The surface this nanobody covers centers on a helix of its target, a response regulator receiver protein from Desulfovibrionaceae. The helix offers a pair of neighboring phenylalanines, with polar and charged side chains around them. Nothing here is measured in a lab: the structures and the effects on binding are all computed predictions.

Target sequence: MRILVVEDSNTSRMYLQEILKDVTGKETHIGCAASGEEALEKFEERRLAGKGYNLIFMDIILPGIDGLQTLEKIRDIEQKNQTPEDLKSKAIITTALDDATKASRAFFQCEAISYITKPITVEKIQAELNKFGLI

Starting nanobody: EVQLVESGGGLVQAGGSLRLFCAASGFTVEDFIMAWLRQAPGKRREWVALITPDGRIDYAKSVKDRFTISRDNAKNTVSLQMNSLKPEDTAIYFCAKLYLTPNIAEISWGQGTQVTVSS

At the outset, binder A35, L37, W47, A96 and L98 surround target F108, while the CDR3 loop lies over target F107. Each mutant alters the nanobody and is compared with the baseline, the best design so far.

What do I33V, T101V, N103G and I104D do together? Binder I33 rests on target S104, and binder T101 has no steady partner. N103 makes a backbone hydrogen bond to target K131, which I104 only grazes.

The result is a predicted gain, and this mutant becomes the baseline. D104 forms a salt bridge with target K131, G103 keeps the hydrogen bond, and V101 brushes target Y115. V33 eases off target S104 as binder L50 settles against it. The new charge pair plausibly helps, though no substitution is tested alone.

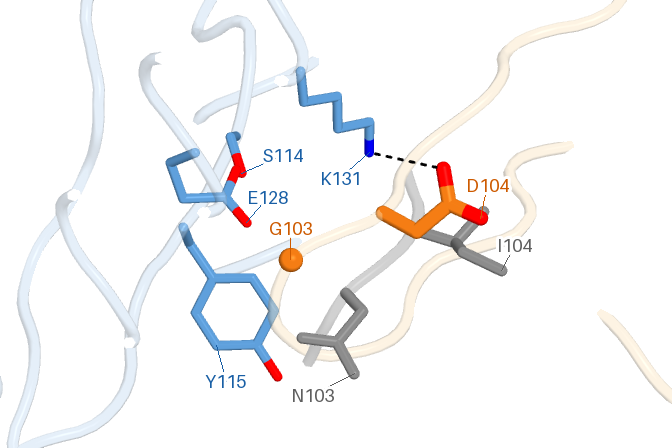
N103G and I104D near target Y115 and K131, with old side chains gray, new ones orange and target residues blue. Throughout, dashed lines are the polar contacts of just the one model drawn; some don't hold up in repeat predictions, and the text doesn't count them.

How about E30K, V33I, R56T and D104I? Binder E30 has no lasting contact, V33 skims target S104 and F108, R56 skims target A100 and T101, and D104 pairs with target K131.

This mutant is predicted to diminish binding. I33 regains target S104, but binder L50 loses it, and the salt bridge disappears. Undoing those interactions is a likelier cause than K30, which stays out of the interface.

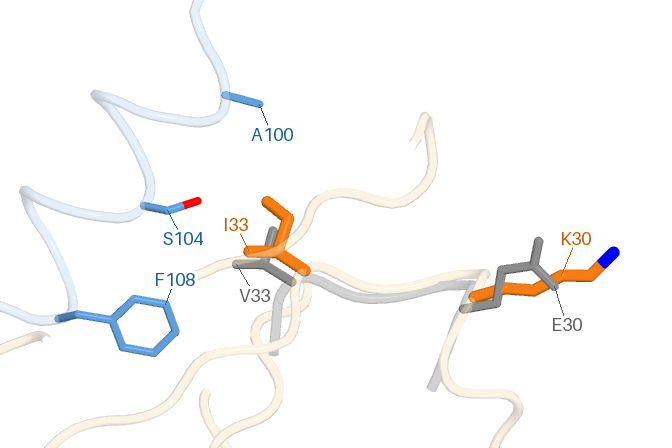
V33I and E30K, shown with target A100, S104 and F108.

What follows from D58Q, A96L, P102I and D104W? Binder D58 and D104 form salt bridges with target R105 and K131 respectively, A96 sits against target F108, and P102 against target Y115.

The predicted loss is large, and the nanobody can no longer be placed reliably. Removing both charge pairs while adding bulk beside the target's aromatic rings may be too disruptive.

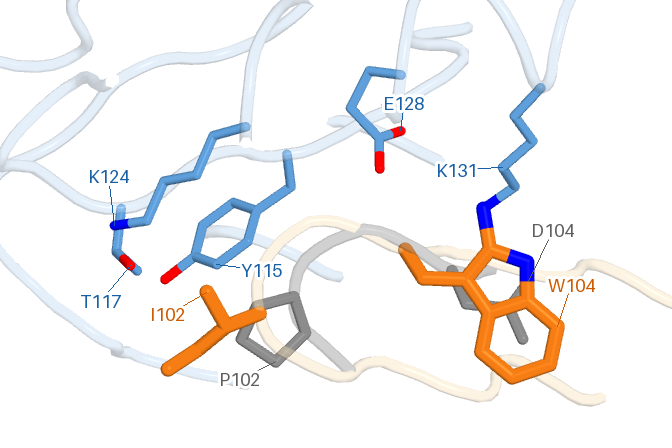
D104W and P102I, shown with target Y115, T117 and K131.

And V33I, L50I, L98G and L100D? Binder V33 makes only light contact, while L50 lies on target T101, S104 and R105. L98 covers target S104, F107 and F108, and L100 covers target A103, F107 and Y115.

This mutant is far inferior by the score, with no dependable binding geometry. The CDR3 changes are natural suspects: glycine removes a nonpolar side chain, and aspartate brings charge to an oily patch.

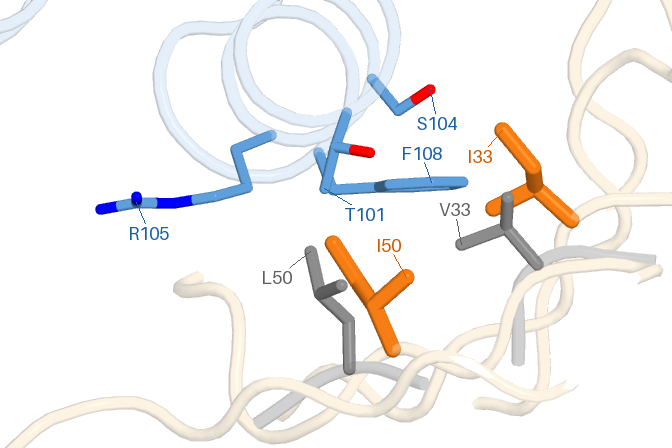
L50I and V33I, shown with target T101, S104, R105 and F108.

What happens with just V33Y and L98D? Binder V33 brushes target S104 and F108, while L98 presses on both and on target F107.

Predicted binding falls sharply, and the arrangement of the complex is again uncertain. Burying aspartate against phenylalanines is probably costly, although tyrosine may also be too big for position 33.

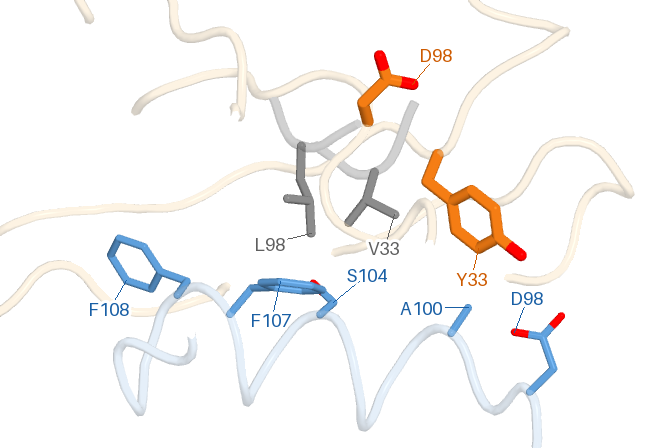
L98D and V33Y, shown with target S104, F107 and F108.

Where do V33L, L50T, R56K and D104G lead? Binder V33 and R56 touch the target lightly, L50 rests on the central helix, and D104 holds target K131.

The prediction is essentially unchanged, so the baseline stays. The nanobody shifts: L33 meets target S104, T50 and K56 withdraw, and G104 makes a backbone hydrogen bond to target T117. Binder L98 and L100 gain contacts, while framework R44 loses several, including a salt bridge with target D76. These changes may simply cancel.

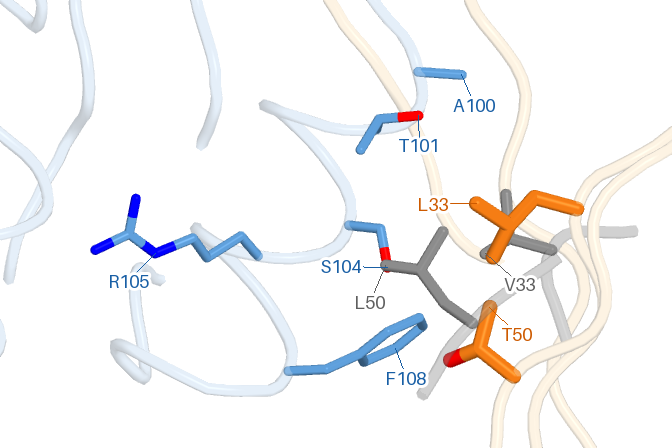
V33L and L50T, shown with target T101, S104 and R105.

What about T52I and A105S? Binder T52, in CDR2, just reaches target T101, and A105 leans on target F107.

The pair is predicted to boost binding and joins the baseline. I52 nestles against target A100, which binder L100 now reaches too, while S105 stays on target F107. Better nonpolar coverage of that alanine is a reasonable explanation, but the two substitutions cannot be separated.

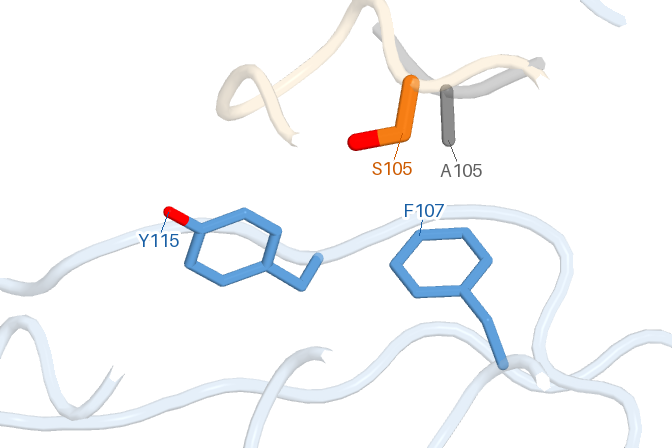
A105S, shown with target F107 and Y115.

How do R56T, I57K, D104L and S105P fare? Binder R56 grazes target D99, A100 and T101, and I57 has no stable contact. D104 pairs with target K131, and S105 sits on target F107.

They bring a predicted loss. P105 adds contact with target S114, but T56 skims only target T101, and K57 finds no partner. L104 lies against target K131 without balancing its charge, which may account for some of the cost.

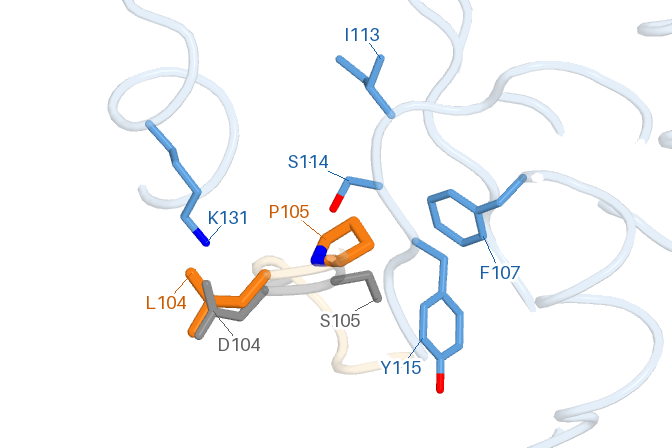
S105P and D104L, shown with target F107, S114 and K131.

What if only R56T and S105P are made? Again, binder R56 starts at the fringe of target D99 to T101, and S105 on target F107.

This mutant is also inferior by the score, even with D104 intact. The threonine and proline make the same contacts as before, and binder I107 slips off target F108. Proline might constrain the loop awkwardly, or the arginine's light contacts might matter.

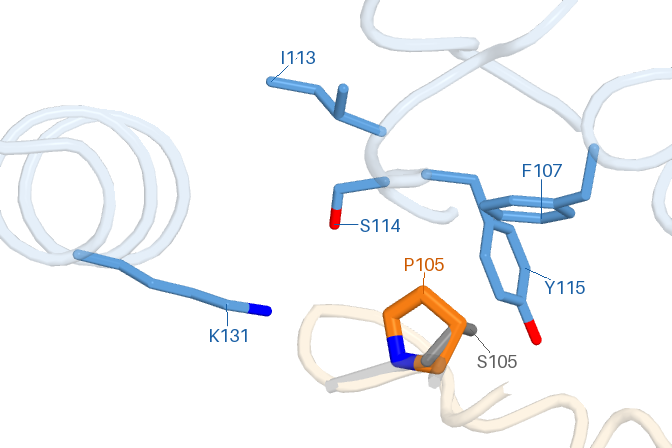
S105P, shown with target F107, I113 and S114.

What comes of the aromatic pair P102Y and S105W? Binder P102 fits against target Y115 and T117, and S105 against target F107.

A large predicted loss follows. W105 keeps target F107 and hydrogen bonds to the backbone of target I113, but Y102 has no steady contact. Binder L100 leaves target A100 and Y115, and G103 loses a backbone-to-backbone hydrogen bond with that tyrosine. The bulky rings seem to pry CDR3 off the target's strand.

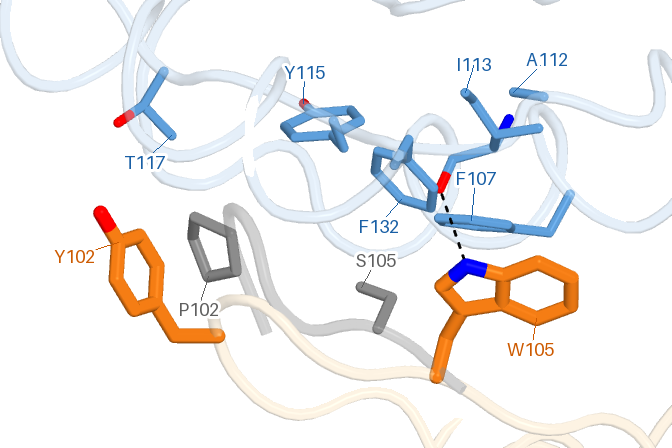
S105W and P102Y, shown with target F107, I113 and Y115.

How does the combination R56T, I57T, D104N and S105P compare? Binder R56 brushes target D99 to T101, I57 is unengaged, D104 bridges to target K131, and S105 contacts target F107.

It is predicted to diminish binding. T56 and P105 behave as before, T57 stays unengaged, and neutral N104 only grazes target S114 and K131. The missing charge may contribute, but R56T and S105P already lose without it being removed.

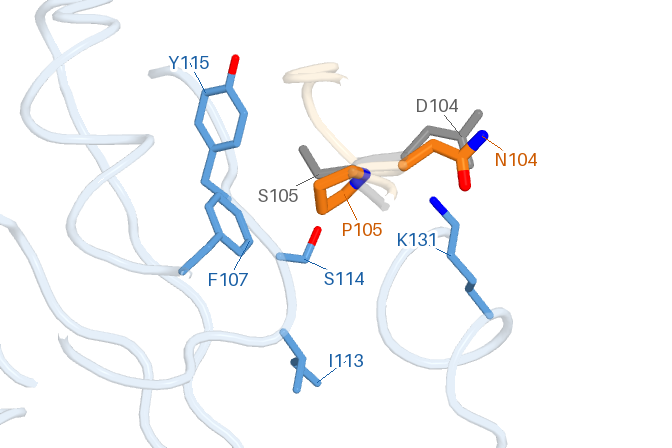
S105P and D104N, shown with target F107, S114 and K131.

What is the effect of R56H and L100Y? Binder R56 skirts target D99 to T101, whereas L100 nests among target A100, A103, F107 and Y115.

By the score, this mutant is far inferior. H56 skims only target T101. Y100 hydrogen bonds to the backbone of target Y115 but gives up both alanines. Binder P102 loses target Y115, and G103 loses its backbone bonds. Tyrosine apparently displaces its own loop neighbors.

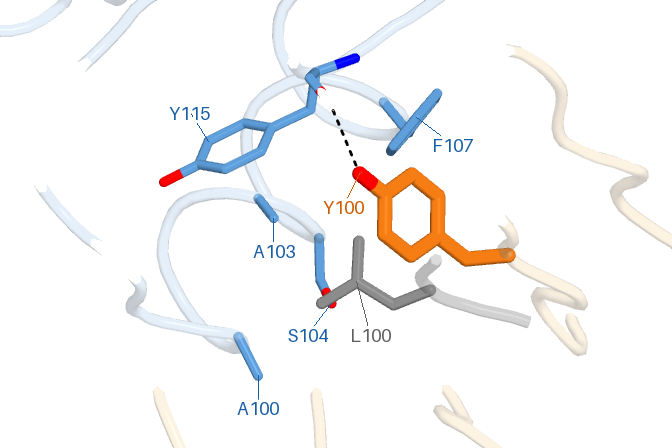
L100Y, shown with target A100, A103, F107 and Y115.

Do R56D and G103K change the picture? Binder R56 lightly touches target D99 to T101, and G103 bonds through its backbone to target Y115 and K131.

The answer is a predicted loss. K103 keeps those bonds and adds contact with target E128, so the contacts offer no clear explanation. D56, which brushes only target T101, may be unwelcome near acidic target D99, or the loop may prefer glycine's flexibility.

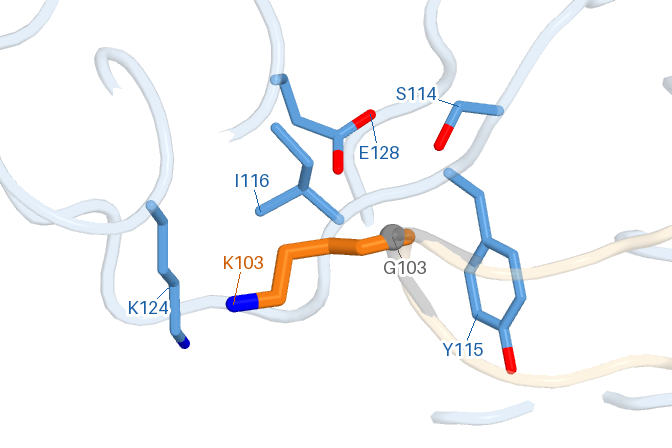
G103K, shown with target Y115 and E128.

What do L50I, L100I, D104Y and I107L produce? Binder L50 lies on target S104 and R105, and L100 spans target A100, A103, F107 and Y115. D104 pairs with target K131, and I107 contacts both central phenylalanines.

Predicted binding drops steeply. I50 gains target F108, but I100 loses the alanines, L107 loses target F107, and Y104 cannot form the salt bridge. Leucine and isoleucine branch differently, so a poorer fit may compound the lost charge pair.

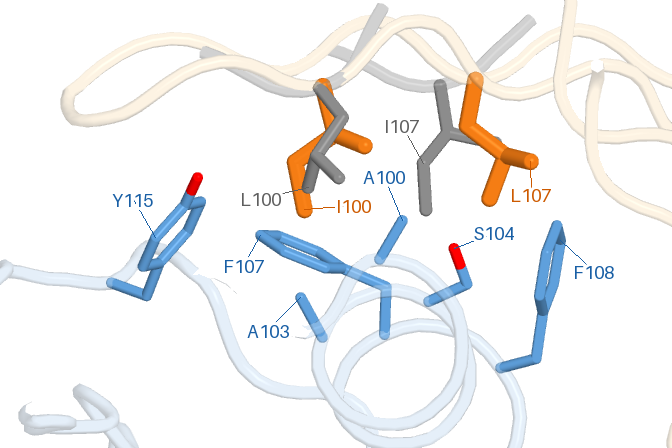
L100I and I107L, shown with target A103, F107, F108 and Y115.

What happens when D54S and Y99R accompany R56T and S105P? Binder D54 and Y99 have no steady partners, R56 grazes target D99 to T101, and S105 rests on target F107.

The mutant scores about level with the baseline, which is kept. T56 and P105 repeat their earlier contacts, and neither S54 nor R99 engages the target. The added pair appears to offset the earlier loss, for reasons the contacts do not reveal.

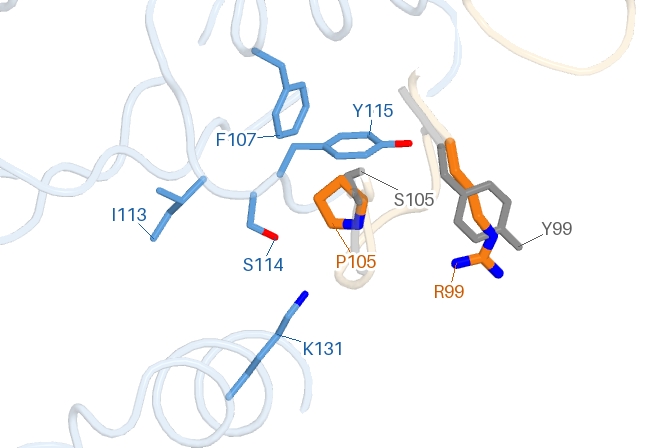
S105P and Y99R, shown with target F107, S114 and Y115.

The best design carries I33V, T52I, T101V, N103G, I104D and A105S. It is far superior to the start by the score, and its interface is predicted with moderate confidence.

Final nanobody: EVQLVESGGGLVQAGGSLRLFCAASGFTVEDFVMAWLRQAPGKRREWVALIIPDGRIDYAKSVKDRFTISRDNAKNTVSLQMNSLKPEDTAIYFCAKLYLVPGDSEISWGQGTQVTVSS

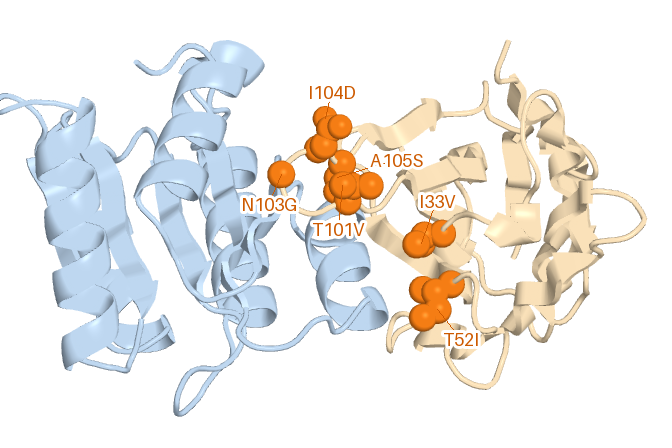
The final complex, with the target pale blue, the binder pale orange and side chains that differ from the start as orange spheres.

The predictions favor a closely fitted nonpolar cover for target F107 and F108, supplied by binder A35, L37, W47, A96, L98, L100 and I107, with L50 and I52 extending along the helix. Around it they favor complementary charges: binder R44 with target D76 and E111, binder D58 with target R105, and binder D104 with target K131. In CDR3, compact P102, G103 and S105 suit a loop that lies close to target F107 and Y115.

Because the substitutions come in groups, the warnings are inferences. Avoid charge or lost bulk at binder positions 98 and 100, and large rings at 100, 102 and 105. Keep R56 by default, since no mutant replacing it comes out ahead. Above all, the predictions favor preserving the existing packing and backbone hydrogen bonds over adding a contact at their expense.